# Redesigning a nanobody against an Enterococcus Mor domain protein

The target is a Mor transcription activator domain-containing protein from Enterococcus.

Target sequence: MVEKELLNSFYQELAELLGEEAMLVFFEHYQGLVISVPKKLYSGKKLAERLAILPPIDLKTKQHLAQKYGYSQRQIERLIKEKQKEDFT

Starting nanobody, numbered sequentially along the chain: EVQLVESGGGLVQPGGSLRLSCAASGFTFSRYAIAWFRQAPGKEREFVAESIGEDINAYGASVVGRFTMSRDDSKNTVYLQMNSLRAEDTAVYYCAARRIGSRTRDYDYWGQGTLVTVSS

Predicted structure:
């Protein structure tokens, strides 16, 4: 049984945002650890893999993908090139 | 058969650096988090660092800023770059693998260990 009034502020916030069960799983896994959470929700590697099966991408499509996944057009281009290099070498 | 093989241990002076490797086989590498633990003589095993997929690493407070994890999925290998080594870092270092997303933090597979000795 979690004593809510004794929670430190970080776990109190997590419990309010995610629920007590989720907060406790987080505590079990990460207590005492130093983690830098990613700024991007989506994996660049997985995005590159998806993009590599698409036809050649024009400018408007690159702009759309940048907006949709939170990547710049340059980052999208780099991800595609890196995946294509791995697939053909 | 699942194998985790550590390498790169050795004798180093205080302030020196070492790079440990953990080569994995026998399971789907991308579905597992790979961690380093260490155990000094007469002490309990201690968490050091973990690669949770390619996007996130976690560190114990005693090593943050000095140790860096990296992961190469094409070689099924994780690396631990250890800088600014101190005598208290002397231990046998083990790599271990756990399924990402398990509700308990249980490590399914363990390596045999590699010895790191930090001595002047």
């Amino acid at each position: 049984m979690v004593e809510k009034e004794l929670l430190n502020s970080f776990y109190q916030e997590l419990a309010e945002l995610l629920g007590e069960e989720a907060m406790l799983v987080f505590f079990e896994h990460y207590q005492g650890l130093v983690i830098s959470v990613p700024k991007k929700l989506y994996s660049g590697k997985k995005l590159a893999e998806r993009l590599a099966i698409l036809p050649p991408i024009d400018l408007k499509t690159k702009q759309h993908l940048a907006q949709k996944y939170g990547y710049s057009q340059r980052q999208i281009e780099r991800l595609i090139k890196e995946k294509q290099k791995e697939d053909f070498t | 058969e699942v194998q985790l093989v550590e390498s790169g241990g050795g004798l180093v002076q205080p302030g020196g650096s070492l790079r440990l490797s953990c080569a994995a086989s026998g399971f789907t590498f991308s579905r597992y988090a790979i961690a380093w633990f260490r155990q000094a003589p007469g002490k309990e095993r201690e968490f050091v660092a973990e690669s949770i997929g390619e996007d996130i690493n976690a560190y114990g407070a005693s090593v943050v800023g000095r140790f860096t994890m990296s992961r190469d999925d094409s070689k099924n290998t994780v690396y631990l770059q250890m800088n600014s080594l101190r005598a208290e870092d002397t231990a046998v270092y083990y790599c271990a693998a756990r399924r990402i997303g398990s509700r308990t933090r249980d490590y399914d597979y363990w390596g045999q260990g590699t010895l790191v000795t930090v001595s002047s």

Every structure and binding effect here is computed rather than measured.

## Round 1

The first parent is the starting nanobody, which has no reliably modelled position on the target. It receives Glu54Met, Asp55Gln and Asn57Met in CDR2 and Ser102Gly in CDR3. With these substitutions, its predicted hold loosens. The variant has no reliable placement either, so contacts cannot explain the loss.

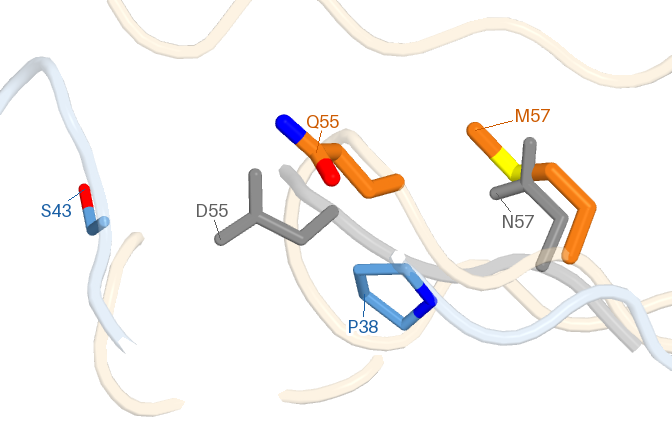
Asn57Met and Asp55Gln with target Pro38 and Ser43, showing old side chains in gray, new ones in orange and target residues in blue. In every panel, a dashed line is a polar contact in that particular model; the text counts only contacts that most of the models share.

## Round 2

Arg98Glu, Ser102Met and Arg103Asn alter three CDR3 residues with no established contacts. They leave the nanobody a weaker predicted binder, still without a settled position. Losing positive charge may matter, but no structure supports that guess.

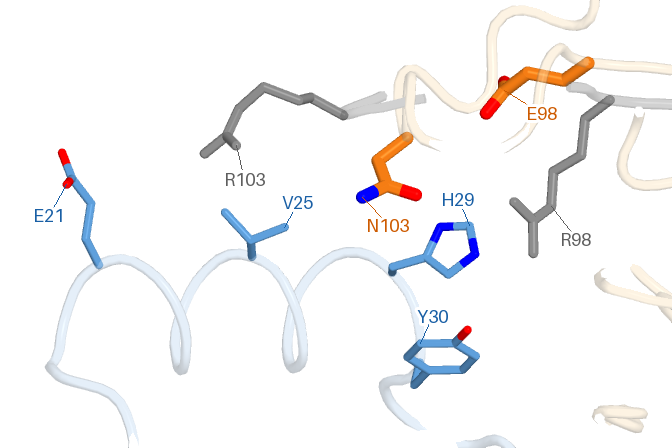
Arg103Asn and Arg98Glu with target Glu21, Val25, His29 and Tyr30.

## Round 3

Tyr59Lys in CDR2 joins Arg98Phe, Arg103Gly and Arg105Glu in CDR3, again at positions with no known partners. The variant's predicted binding underperforms the parent's. Its placement is too uncertain to show why, and the starting sequence remains the parent.

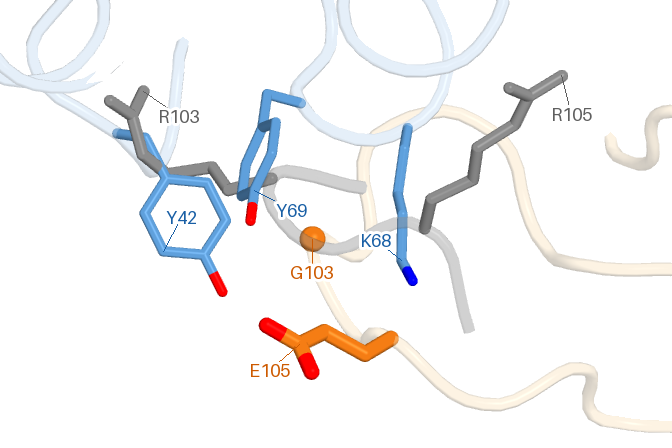
Arg105Glu and Arg103Gly with target Tyr42, Lys68 and Tyr69, the old binder laid onto the new pose.

## Round 4

Ile56Phe, Asn57Thr and Tyr59Met all fall in CDR2, whose contacts are so far undefined. The variant's predicted grip is tighter than before, and it becomes the parent.

A credible complex now emerges. Binder Phe56 rests against target Tyr30, Ile35 and Pro38, Thr57 grazes the target strand from Val34 to Ser36, and Met59 forms a main-chain hydrogen bond with Val34. An aromatic ring on a hydrophobic patch, beside backbone pairing, plausibly anchors the loop, though the three substitutions share the credit.

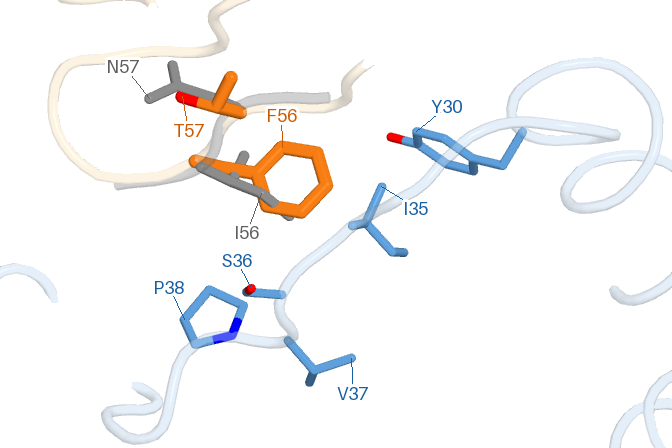
Ile56Phe and Asn57Thr with target Tyr30, Ile35, Ser36, Val37 and Pro38.

## Round 5

Ile52Tyr enlarges a CDR2 residue that only brushes target Tyr30. Arg103Pro replaces a CDR3 residue that forms a salt bridge with target Glu21 and hydrogen-bonds through its backbone to His29. The predicted change in binding is a decrease.

Tyr52 finds no lasting partner, Pro103 merely skims the target helix, and binder Phe56 loses its packing against Pro38. Proline has neither a charge nor a backbone NH, which probably explains why both polar interactions at 103 disappear.

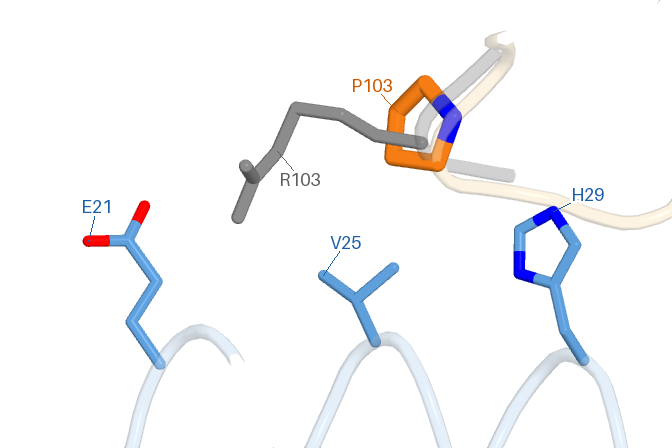
Arg103Pro with target Glu21, Val25 and His29.

## Round 6

Phe56Ile restores the original residue where the ring meets target Tyr30, Ile35 and Pro38, while Arg103Ile replaces the partner of target Glu21. The bottom line is much poorer predicted binding. The model can no longer place the nanobody reliably, perhaps because both loops lose an anchor at once.

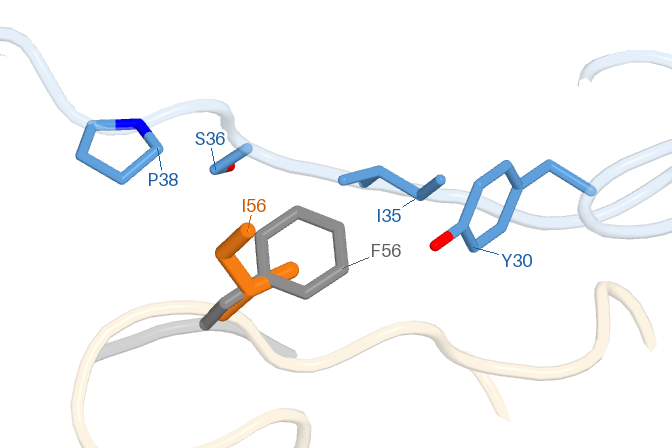
Phe56Ile with target Tyr30, Ile35, Ser36 and Pro38.

## Round 7

This round combines Asp55Asn, Ser102Thr and Arg105Ile. In the parent, Asp55 lightly touches target Pro38 and Ser43, and the Ser102 backbone hydrogen-bonds to target His29. Arg105 lies against His29 and bonds to its backbone.

With these substitutions, the predicted hold loosens, and no dependable complex remains. Arg105Ile is a plausible cause, since an isoleucine side chain cannot donate a hydrogen bond.

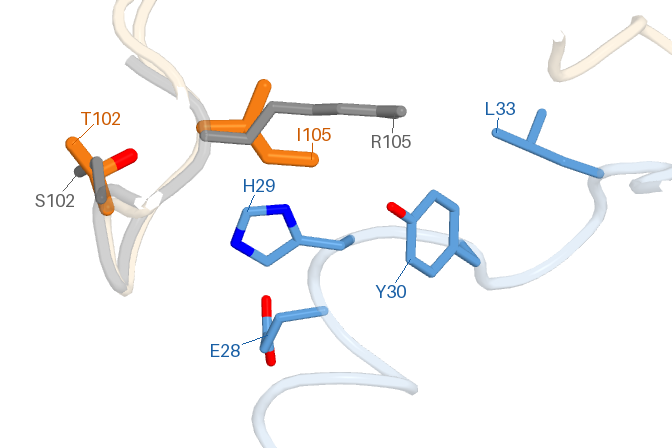
Arg105Ile and Ser102Thr with target Glu28, His29, Tyr30 and Leu33.

## Round 8

Asp55Tyr and Arg98Tyr put aromatic rings at two positions with only glancing contacts, 55 with target Pro38 and Ser43 and 98 with target His29. The pair leaves the nanobody a far weaker predicted binder, with no trustworthy placement. The small contacts at stake do not explain so large a drop, though the rings may crowd their loops.

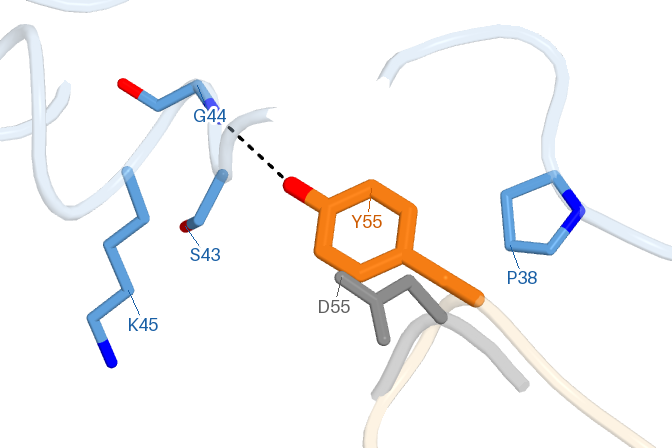
Asp55Tyr with target Pro38, Ser43, Gly44 and Lys45.

## Round 9

Asp55Gly removes the side chain near target Pro38 and Ser43, and Ser102Thr returns at the residue whose backbone bonds to target His29. The variant's predicted binding outperforms the parent's, and both substitutions are carried forward.

Thr102 keeps that bond. Gly55 makes only light contact, but its neighbors engage more fully: Glu54 settles against target Ser43, Phe56 reaches Val37, and Thr57 pairs its backbone with Ser36. Glycine's flexibility may let CDR2 fit the strand more closely. The gains cluster around it, although it is not tested alone.

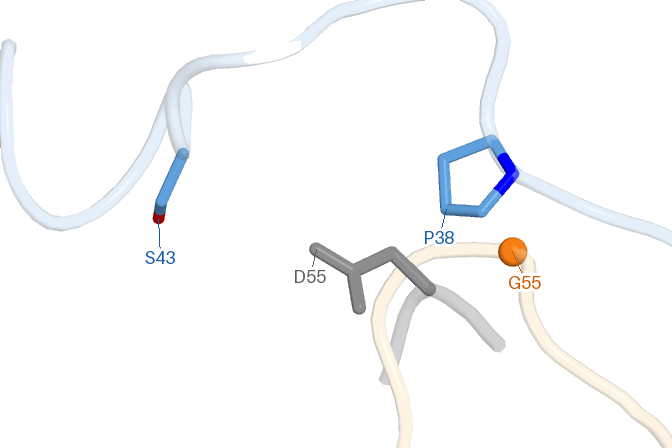
Asp55Gly with target Pro38 and Ser43.

## Round 10

Ala58Phe enlarges a CDR2 residue lying close to target Tyr30, Leu33, Val34 and Ile35. In CDR3, Arg103Tyr replaces the salt-bridge partner of target Glu21, and Thr104Asn changes a residue that grazes His29. The variant's predicted grip is far looser than before, and its position becomes uncertain. A ring may not fit at 58, and tyrosine cannot supply the charge at 103, so either could be responsible.

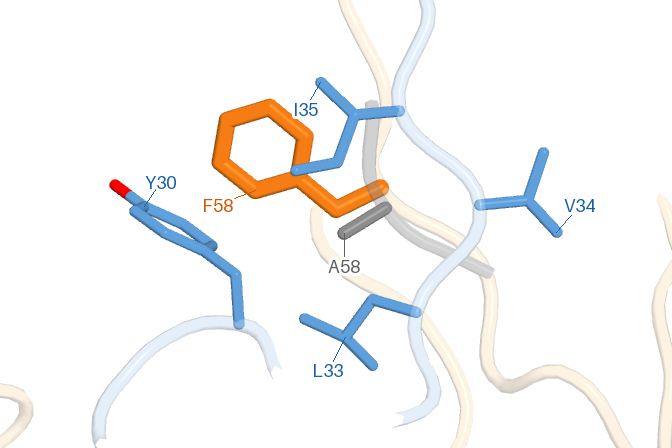
Ala58Phe with target Tyr30, Leu33, Val34 and Ile35.

## Round 11

Arg103Lys and Arg105Lys exchange one positive side chain for another. Arg103 pairs with target Glu21, while Arg105 bonds to the His29 backbone and lies against His29 and Tyr30. Predicted binding shows essentially no change, so the parent stays.

Lys103 keeps the salt bridge and leans on target Val25. Lys105 keeps both His29 interactions but no longer packs against Tyr30. A long, positively charged hydrogen-bond donor seems sufficient at each position.

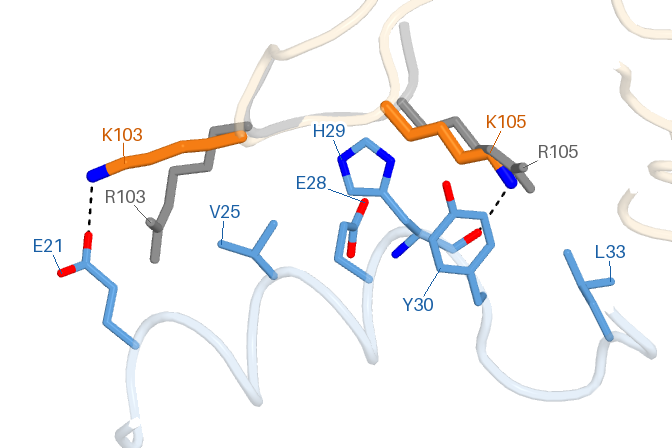
Arg103Lys and Arg105Lys with target Glu21, Val25, Glu28, His29, Tyr30 and Leu33.

## Round 12

Arg103Lys and Arg105Lys are tried again at the contacts with target Glu21 and His29, now with Ile100Phe and Thr102Lys. Binder Ile100 has no persistent target contact, and Thr102 bonds to His29 through its backbone. The net result is improved predicted binding, and all four enter the parent.

Lysines 103 and 105 behave as before, Lys102 keeps the backbone bond, Phe100 stays clear of the target, and binder Ala58 now nestles against target Leu33. Since the lysine pair alone is neutral, the gain probably involves position 100, 102 or both. Their contacts do not reveal how.

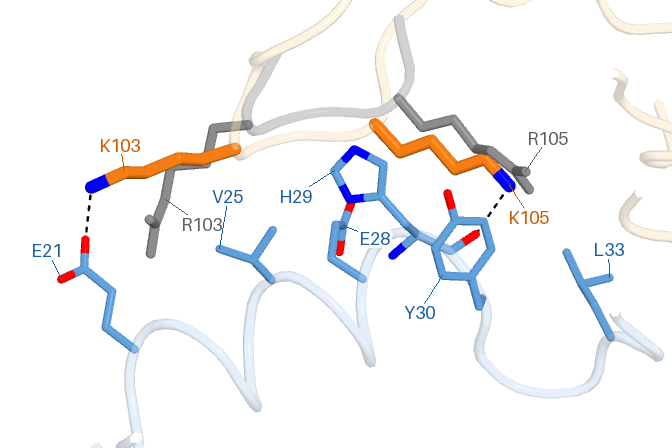
Arg103Lys and Arg105Lys with target Glu21, Val25, Glu28, His29, Tyr30 and Leu33.

## Round 13

Phe56Thr replaces the ring covering target Tyr30, Ile35, Val37 and Pro38, and Arg98Ala trims a side chain that brushes target His29 and Tyr30. With this pair, the predicted hold loosens.

Thr56 only skims Ser36 and Pro38, and Ala98 loses touch with the target. Binder Ile52 now packs against Tyr30, without making up the loss. Threonine is probably too small and polar to cover the hydrophobic patch.

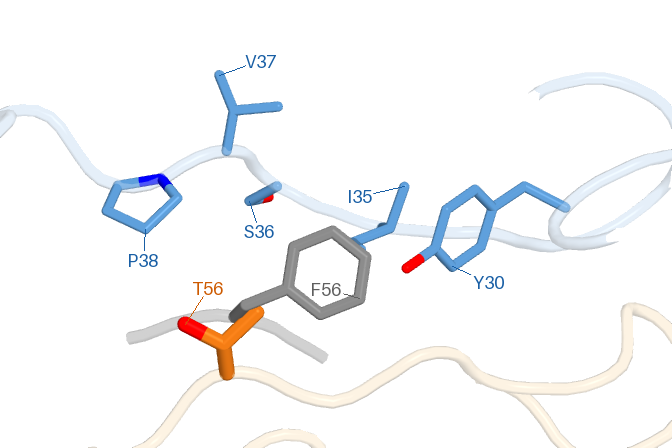
Phe56Thr with target Tyr30, Ile35, Ser36, Val37 and Pro38.

## Round 14

Ile52Thr changes a residue in faint contact with target Tyr30, and Thr57Trp changes one whose backbone pairs with target Ser36. Together they leave the nanobody a stronger predicted binder, and this variant becomes the parent.

Trp57 preserves the backbone bond and lays its broad ring over Val34 and Ser36. Thr52 has no regular target contact, and binder Ala58 loses its packing against Leu33. The extra surface buried by tryptophan is the likeliest benefit, though Thr52 could contribute indirectly.

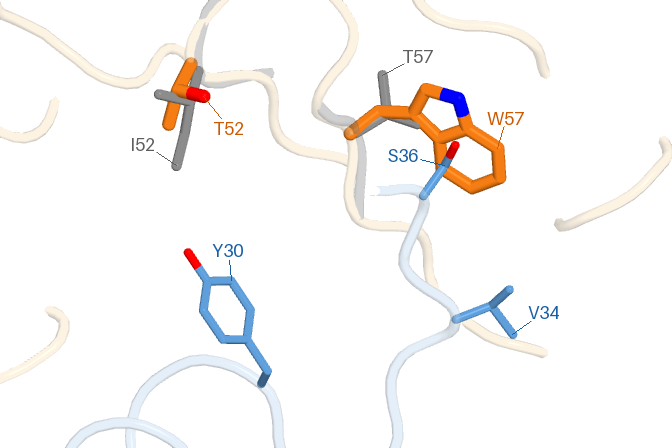
Thr57Trp and Ile52Thr with target Tyr30, Val34 and Ser36.

## Round 15

Phe56Ile, Thr104Ser and Lys105Ser shrink three side chains. Phe56 covers the target's hydrophobic patch, Thr104 grazes target Glu28 and His29, and Lys105 lies against His29 and bonds to its backbone. The variant's predicted binding falls far below the parent's.

Ile56 retains only Pro38, Ser104 brushes His29, and Ser105 just reaches Glu28. Binder Glu54 also lets go of target Ser43. Although Trp57 and Ala58 gain packing against target Ile35, this apparently cannot offset the reach lost in both loops.

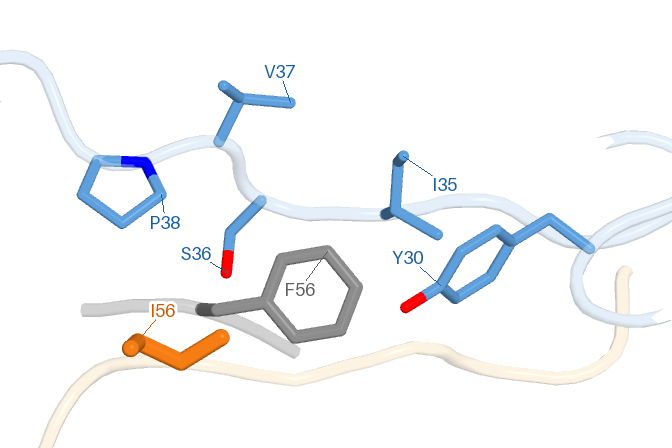
Phe56Ile with target Tyr30, Ile35, Ser36, Val37 and Pro38.

## Round 16

Phe56Leu and Met59Leu alter the CDR2 residues that meet the hydrophobic patch and the target Val34 backbone. Lys103Gln and Lys105Tyr replace the CDR3 partners of target Glu21 and His29. The variant's predicted grip is much looser than before, and no reliable complex forms. Losing the ring and two positive charges is a plausible reason, but the four effects cannot be separated.

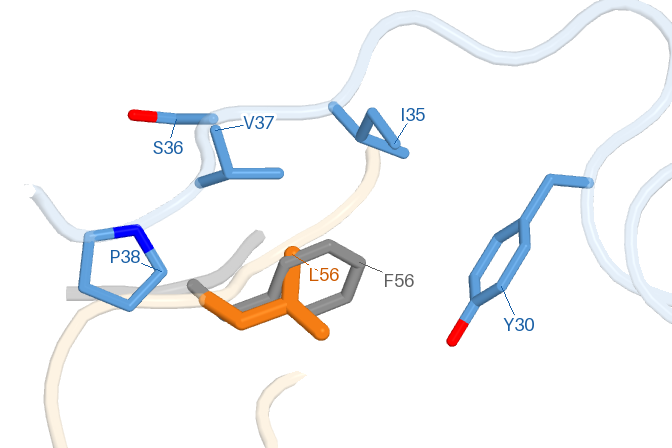
Phe56Leu with target Tyr30, Ile35, Ser36, Val37 and Pro38.

## The best design and what the target favors

The Round 14 variant is the best overall, with far better predicted binding than the start and an interface modelled with moderate confidence. It carries Ile52Thr, Asp55Gly, Ile56Phe, Asn57Trp, Tyr59Met, Ile100Phe, Ser102Lys, Arg103Lys and Arg105Lys.

Final sequence: EVQLVESGGGLVQPGGSLRLSCAASGFTFSRYAIAWFRQAPGKEREFVAESTGEGFWAMGASVVGRFTMSRDDSKNTVYLQMNSLRAEDTAVYYCAARRFGKKTKDYDYWGQGTLVTVSS

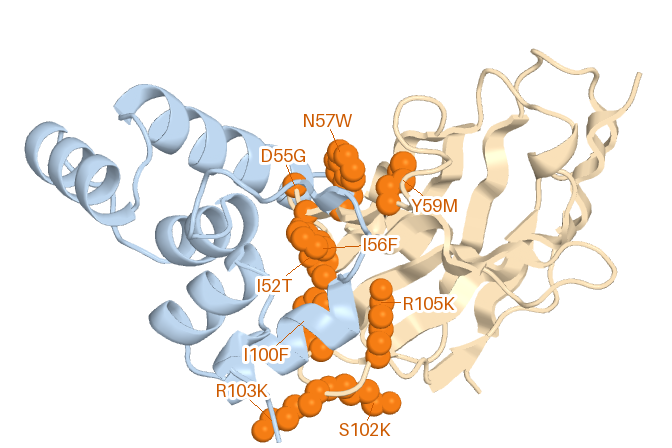
The final complex, with the target in pale blue, the binder in pale orange and side chains that differ from the start as orange spheres.

In CDR2, the predictions favor phenylalanine at 56 to cover target Tyr30, Ile35, Val37 and Pro38, and tryptophan at 57 over Val34 and Ser36. The backbones of binder residues 57 and 59 pair with that target strand. Glycine at 55 and alanine at 58 appear to suit the close fit, with Glu54 bonding to target Ser43. Framework Phe47 and Val64 add packing against target Leu33 and Val34, respectively.

In CDR3, they favor lysine or arginine at 103 for the salt bridge to target Glu21, and at 105 for the bond to the His29 backbone. Binder Arg98 also rests against His29. Position 102 bonds through its main chain and accepts serine, threonine or lysine.

The predictions argue against smaller, nonaromatic residues at 56, loss of positive charge at 98, 103 or 105, and bulky rings at 55 or 58. Each of these comes with other substitutions, so the warnings that recur, at 56, 103 and 105, deserve the most weight.